# Side-chain replacements in a minibinder for pyruvate kinase

A phenylalanine near the end of the target chain caps a helical stretch rich in leucine and isoleucine, with charged strand residues nearby. This site belongs to a Bacillota pyruvate kinase, possibly a single domain of it.

Target sequence: MKGIIDRFEGDLAIVELENDKMININIKKLPSEAKEGSVIIIEDEIITIDKEETKKREEHIKKLLDDIFE

Starting minibinder, 83 residues: NETAEENARRILRKLARIVKELMALGRRHLARIFARAVMEVFEERFGSVERAPEELAKLSPEGIKEVAWDIMRRVDEALAARQ

All structures and effects here come from computation, not from experiment. Target residues are always marked as such; all others are the binder's.

## 1. Variant E21D+R28Y

Q: What does E21D+R28Y do to the starting design?

A: Predicted affinity falls. In helix 1, the shorter D21 loses the hydrogen bond to target H60. In helix 2, Y28 trades a salt bridge with target E16 for a hydrogen bond and packing. Either replacement could be responsible.

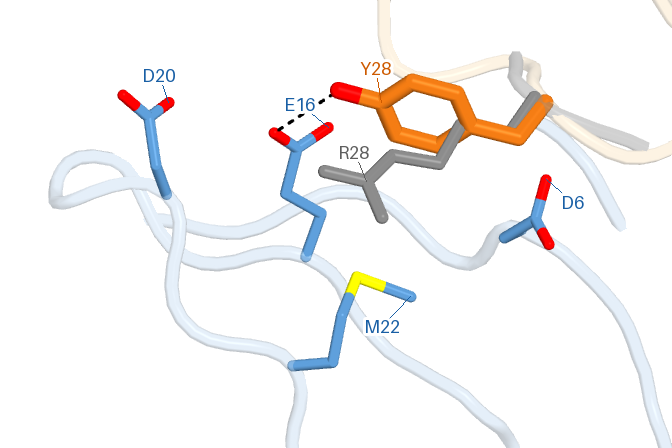
R28Y with target D6, E16, D20 and M22 (old side chain gray, new orange, target blue). These views use one predicted model apiece and draw its polar contacts as dashes; the text follows the consensus of the predictions, so the two can differ.

## 2. Variant K14N+A68I

Q: How does K14N+A68I fare?

A: It is predicted to weaken binding. N14 gives up lysine's backbone bond to target D67 and its packing against target D67 and I68, while E21 loses its hydrogen bond. Binder position 68, in helix 4, keeps its partners, making K14N the likelier cause, though it is not tested alone.

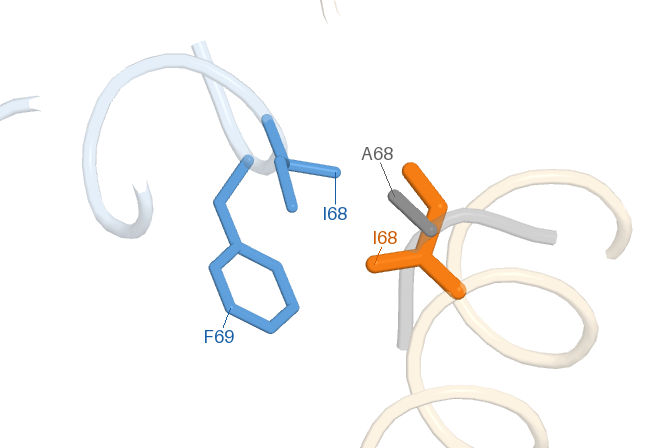
A68I with target I68 and F69.

## 3. Variant R27P+W69H

Q: What follows from R27P+W69H?

A: Predicted affinity drops sharply, and the complex cannot be modelled reliably. Previously, loop residue R27 lies against target I4 and G37, and W69 in helix 4 against target F69. Proline may distort the loop, and histidine offers less hydrophobic surface.

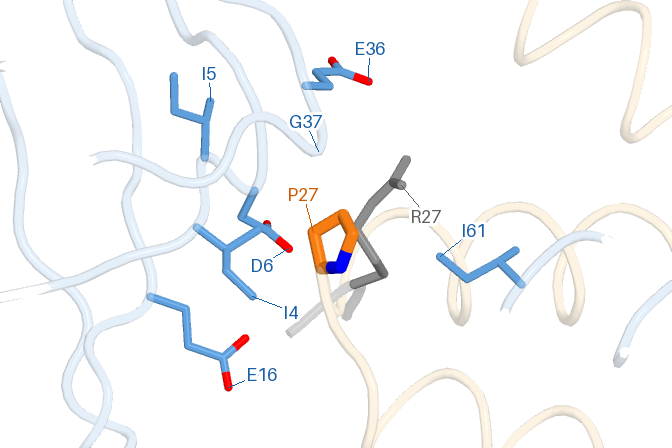
R27P with target I4, D6, G37, I61 and neighbors.

## 4. Variant L15F

Q: Does L15F in helix 1 matter?

A: Predicted affinity holds steady, so leucine stays. F15 rests against target I68, which leucine only grazes, and K14 gains a hydrogen bond to the backbone of target E70, without evident benefit.

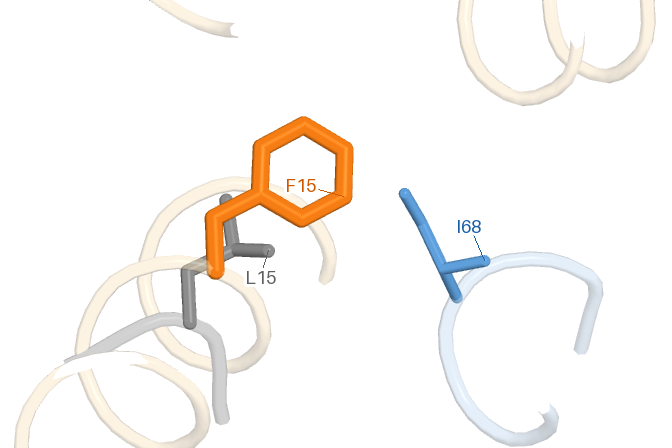
L15F with target I68.

## 5. Variant L25V

Q: What does L25V do at the end of helix 1?

A: The modelled interface deteriorates markedly. Valine keeps the backbone bond to target R57 and the packing against target I61, but both it and E21 lose contact with target H60. Leucine's extra reach appears important.

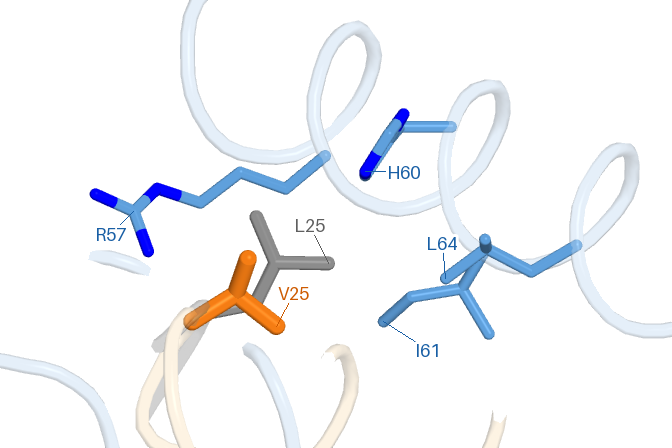
L25V with target R57, H60, I61 and L64.

## 6. Variant L25Q+R28G

Q: How does L25Q+R28G compare?

A: Predicted affinity decreases. Polar Q25 adds a hydrogen bond to target R57 but leaves hydrophobic target I61. G28 keeps the backbone bond to target D6 but cannot form the salt bridge. This variant cannot separate the two losses.

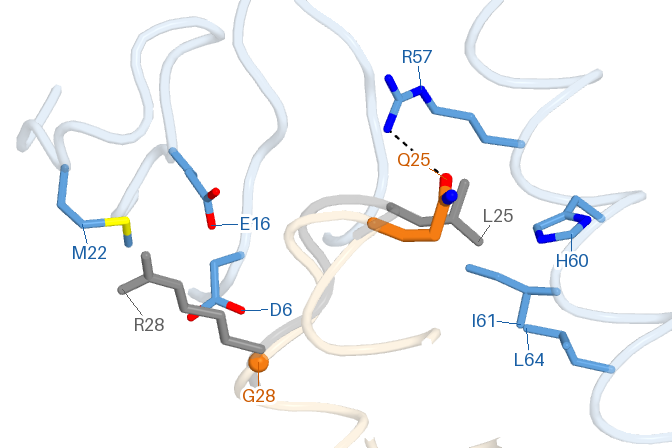
L25Q+R28G with target D6, E16, R57, H60, I61 and neighbors.

## 7. Variant E21D+R27V

Q: What happens with E21D+R27V?

A: Binding is predicted to weaken greatly, and no dependable arrangement of the chains emerges. The shorter side chains might fail to reach target H60 from position 21, and target I4 and G37 from position 27.

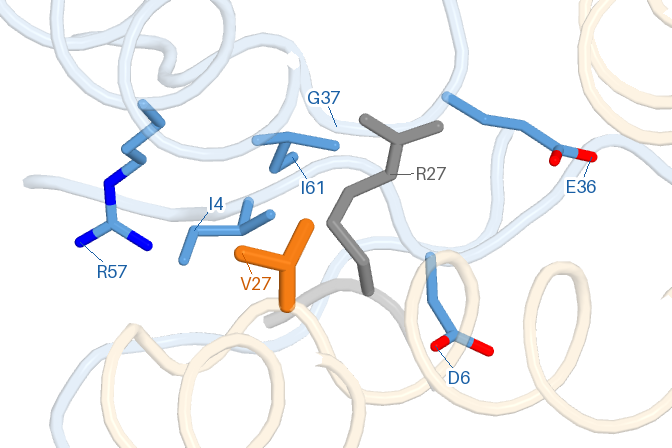
R27V with target I4, D6, E36, G37, R57 and I61.

## 8. Variant M23E

Q: Does M23E in helix 1 make a difference?

A: The modelled interface is essentially unchanged. Neither side chain makes lasting contact with the target, which probably explains the tolerance. The starting design remains the best design so far.

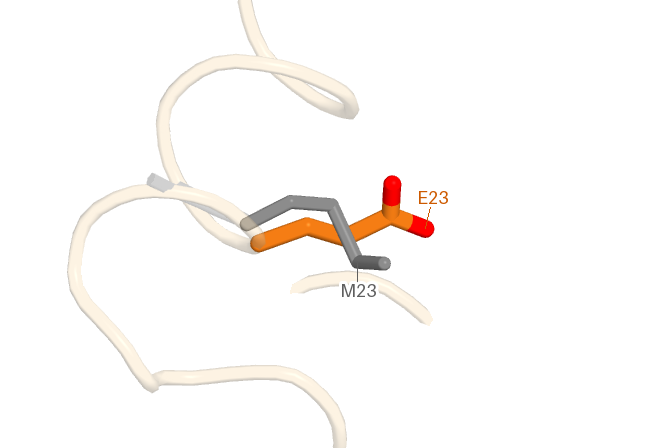
M23E, with no target residue near enough to draw.

## 9. Variant I18V

Q: What does I18V do in helix 1?

A: Predicted affinity rises, making this the best design so far. Isoleucine only brushes target L64, L65 and I68, whereas valine packs against target L64 and I68. K14 gains the bond to target E70, though M72 leaves target I68. The smaller side chain may let the helices settle together.

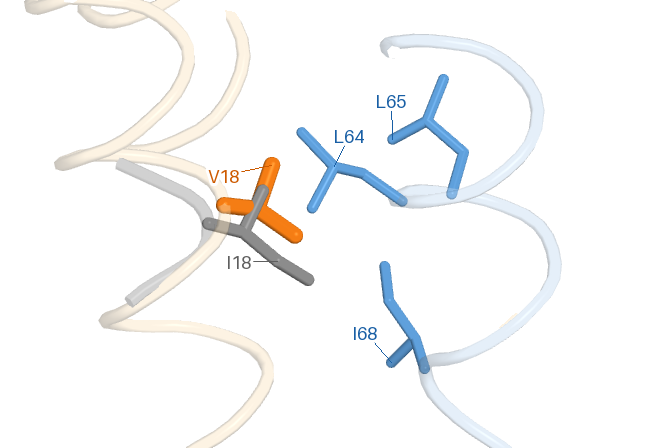
I18V with target L64, L65 and I68.

## 10. Variant L15R+L22F

Q: With V18 carried forward, how does L15R+L22F fare?

A: Predicted affinity falls steeply. R15 loses leucine's packing against target I68, while F22 extends from target I61 to target L64 and L65. Added contact need not mean better fit: the ring may crowd the interface, or the charge may suit it poorly.

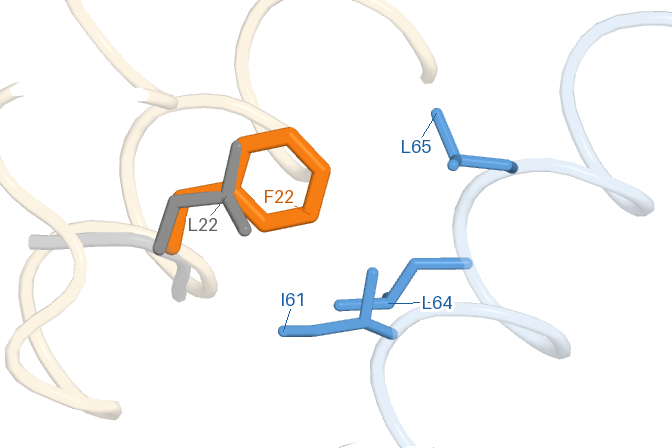
L22F with target I61, L64 and L65.

## 11. Variant K20P+R82S

Q: What comes of K20P+R82S?

A: The modelled interface improves, and both replacements join I18V in the best design so far. Position 20, in helix 1, has no stable target contact either way. In helix 4, S82 swaps a salt bridge with target E36 for a hydrogen bond. L30 now meets target I61, and K14 loses its bond to target E70. These contacts do not clearly explain the gain, and proline usually disrupts helices.

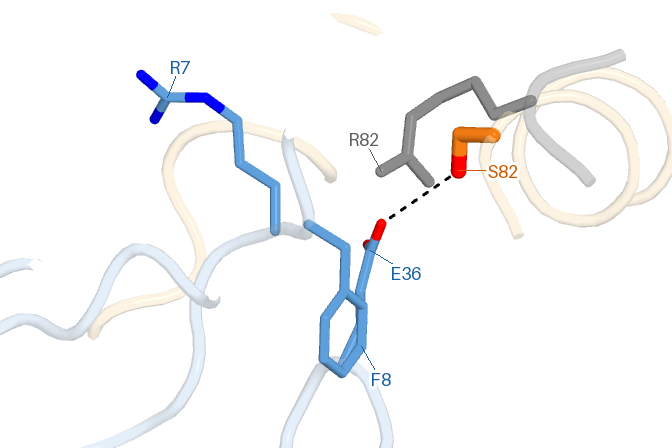
R82S with target R7, F8 and E36.

## 12. Variant N7R

Q: What is the effect of N7R in helix 1?

A: Predicted affinity stays level, and the replacement is not kept. Neither asparagine nor arginine consistently engages the target.

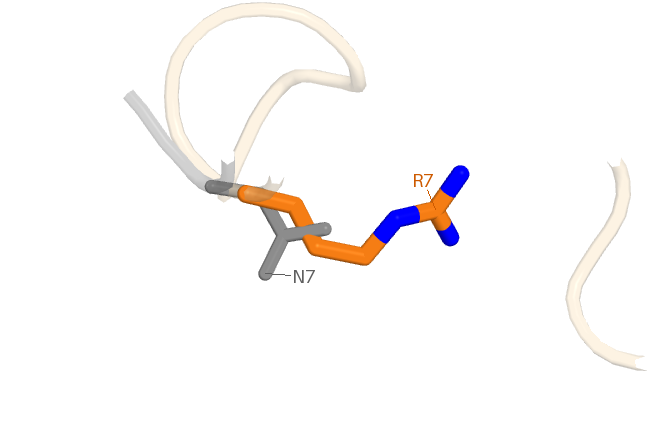
N7R, with no target residue near enough to draw.

## 13. Variant R28I+L79R

Q: How does R28I+L79R perform?

A: Predicted binding is about the same, so neither is adopted. I28 loses the salt bridge, meets target M22 and retains the backbone bond to target D6. In helix 4, position 79 merely shifts a glancing contact from target E36 to target E58.

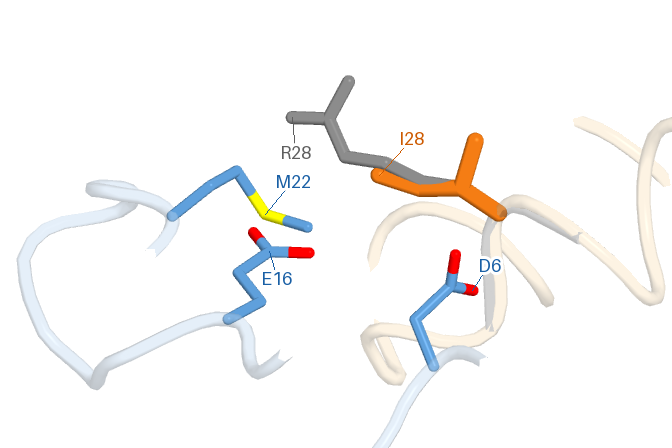
R28I with target D6, E16 and M22.

## 14. Variant L25F+I64F

Q: What does L25F+I64F bring?

A: The modelled interface deteriorates. Leucine 25 packs against target R57, H60 and I61, but phenylalanine only against the histidine. In helix 4, F64 largely loses isoleucine's contact with target F69. Either ring may fit poorly.

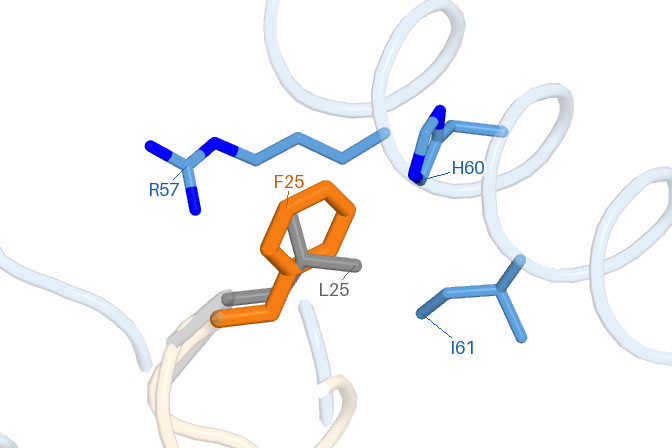
L25F with target R57, H60 and I61.

## 15. Variant R28G

Q: What does R28G do alone?

A: Predicted affinity hardly moves, and R28 stays. The backbone bond to target D6 survives, and the salt bridge seems dispensable. This points to L25Q as the problem in variant 6, although the background differs.

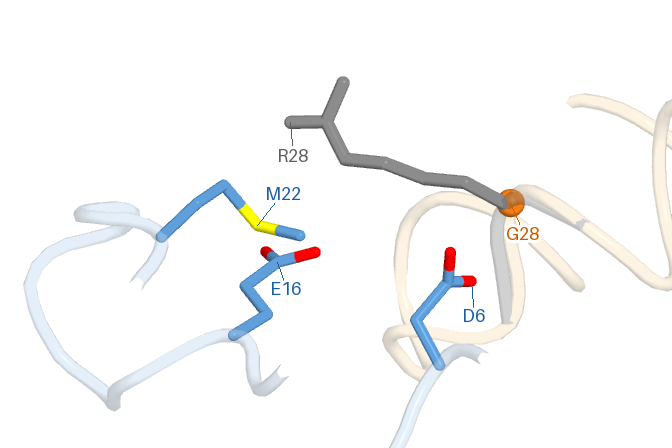
R28G with target D6, E16 and M22.

## 16. Variant L25W+G26L

Q: How does L25W+G26L turn out?

A: It is predicted to weaken binding severely, leaving the binder's placement uncertain. Tryptophan may be too bulky for leucine's site, and L26 may crowd the loop where glycine skims target I4, D6 and E16.

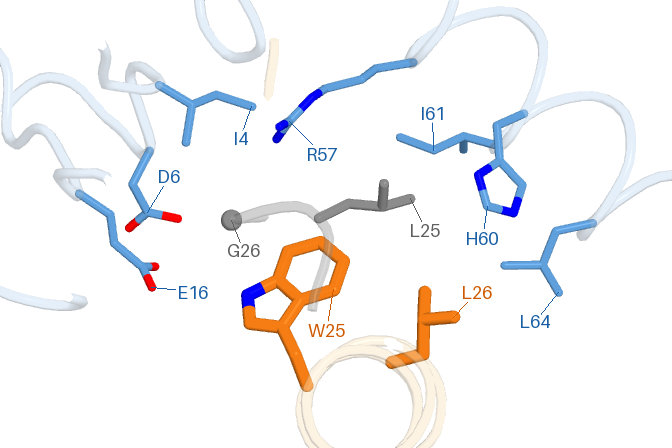
L25W+G26L laid onto the earlier design's pose, with target I4, D6, E16, R57, H60, I61 and L64.

## 17. Variant N7R+I11F

Q: What results from N7R+I11F?

A: Predicted affinity increases, and both replacements are kept. In helix 1, position 11 shifts from target F69 to target I68, which V18 and F34 leave. Hydrogen bonds form from K14 to target E70 and from E21 to target H60, and R17 gains a salt bridge with target D67. Binder R7 makes no lasting contact and is neutral alone, so I11F probably drives the gain.

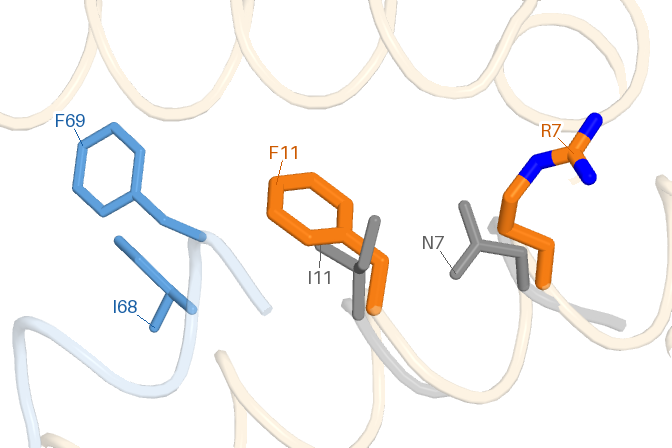
N7R+I11F with target I68 and F69.

## What this target wants from a binder

The best design overall carries N7R+I11F+I18V+K20P+R82S, and its predicted affinity is far above that of the start.

Final sequence: NETAEERARRFLRKLARVVPELMALGRRHLARIFARAVMEVFEERFGSVERAPEELAKLSPEGIKEVAWDIMRRVDEALAASQ

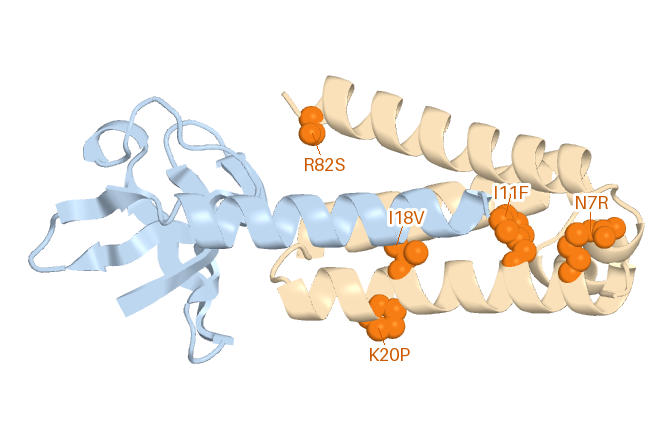
The final complex, target pale blue and binder pale orange, with side chains that differ from the start as orange spheres.

The predictions favor hydrophobic cover for the target helix. In the confidently modelled final complex, F11 and L15 meet target I68, V18 and L22 meet target L64, and F34 meets target L65. A68, W69 and M72 gather around target F69. Size appears to matter, favoring an aromatic ring at 11, valine at 18 and especially leucine at 25, which spans target R57, H60 and I61.

Around this patch, they favor long polar side chains: K14 for the backbone of target D67 and E70, R17 for the charge of target D67, and E21 for target H60. R27 lies along target I4, G37 and I61. Positions 28 and 29 hold target D6 through backbone hydrogen bonds, and 28 tolerates quite different side chains.

The predictions argue against shorter, polar or aromatic residues at 25. With less certainty, because the replacements come in pairs, they also discourage shortening 14, 21 or 27, enlarging 26, replacing W69 with histidine, and combining a charge at 15 with a ring at 22.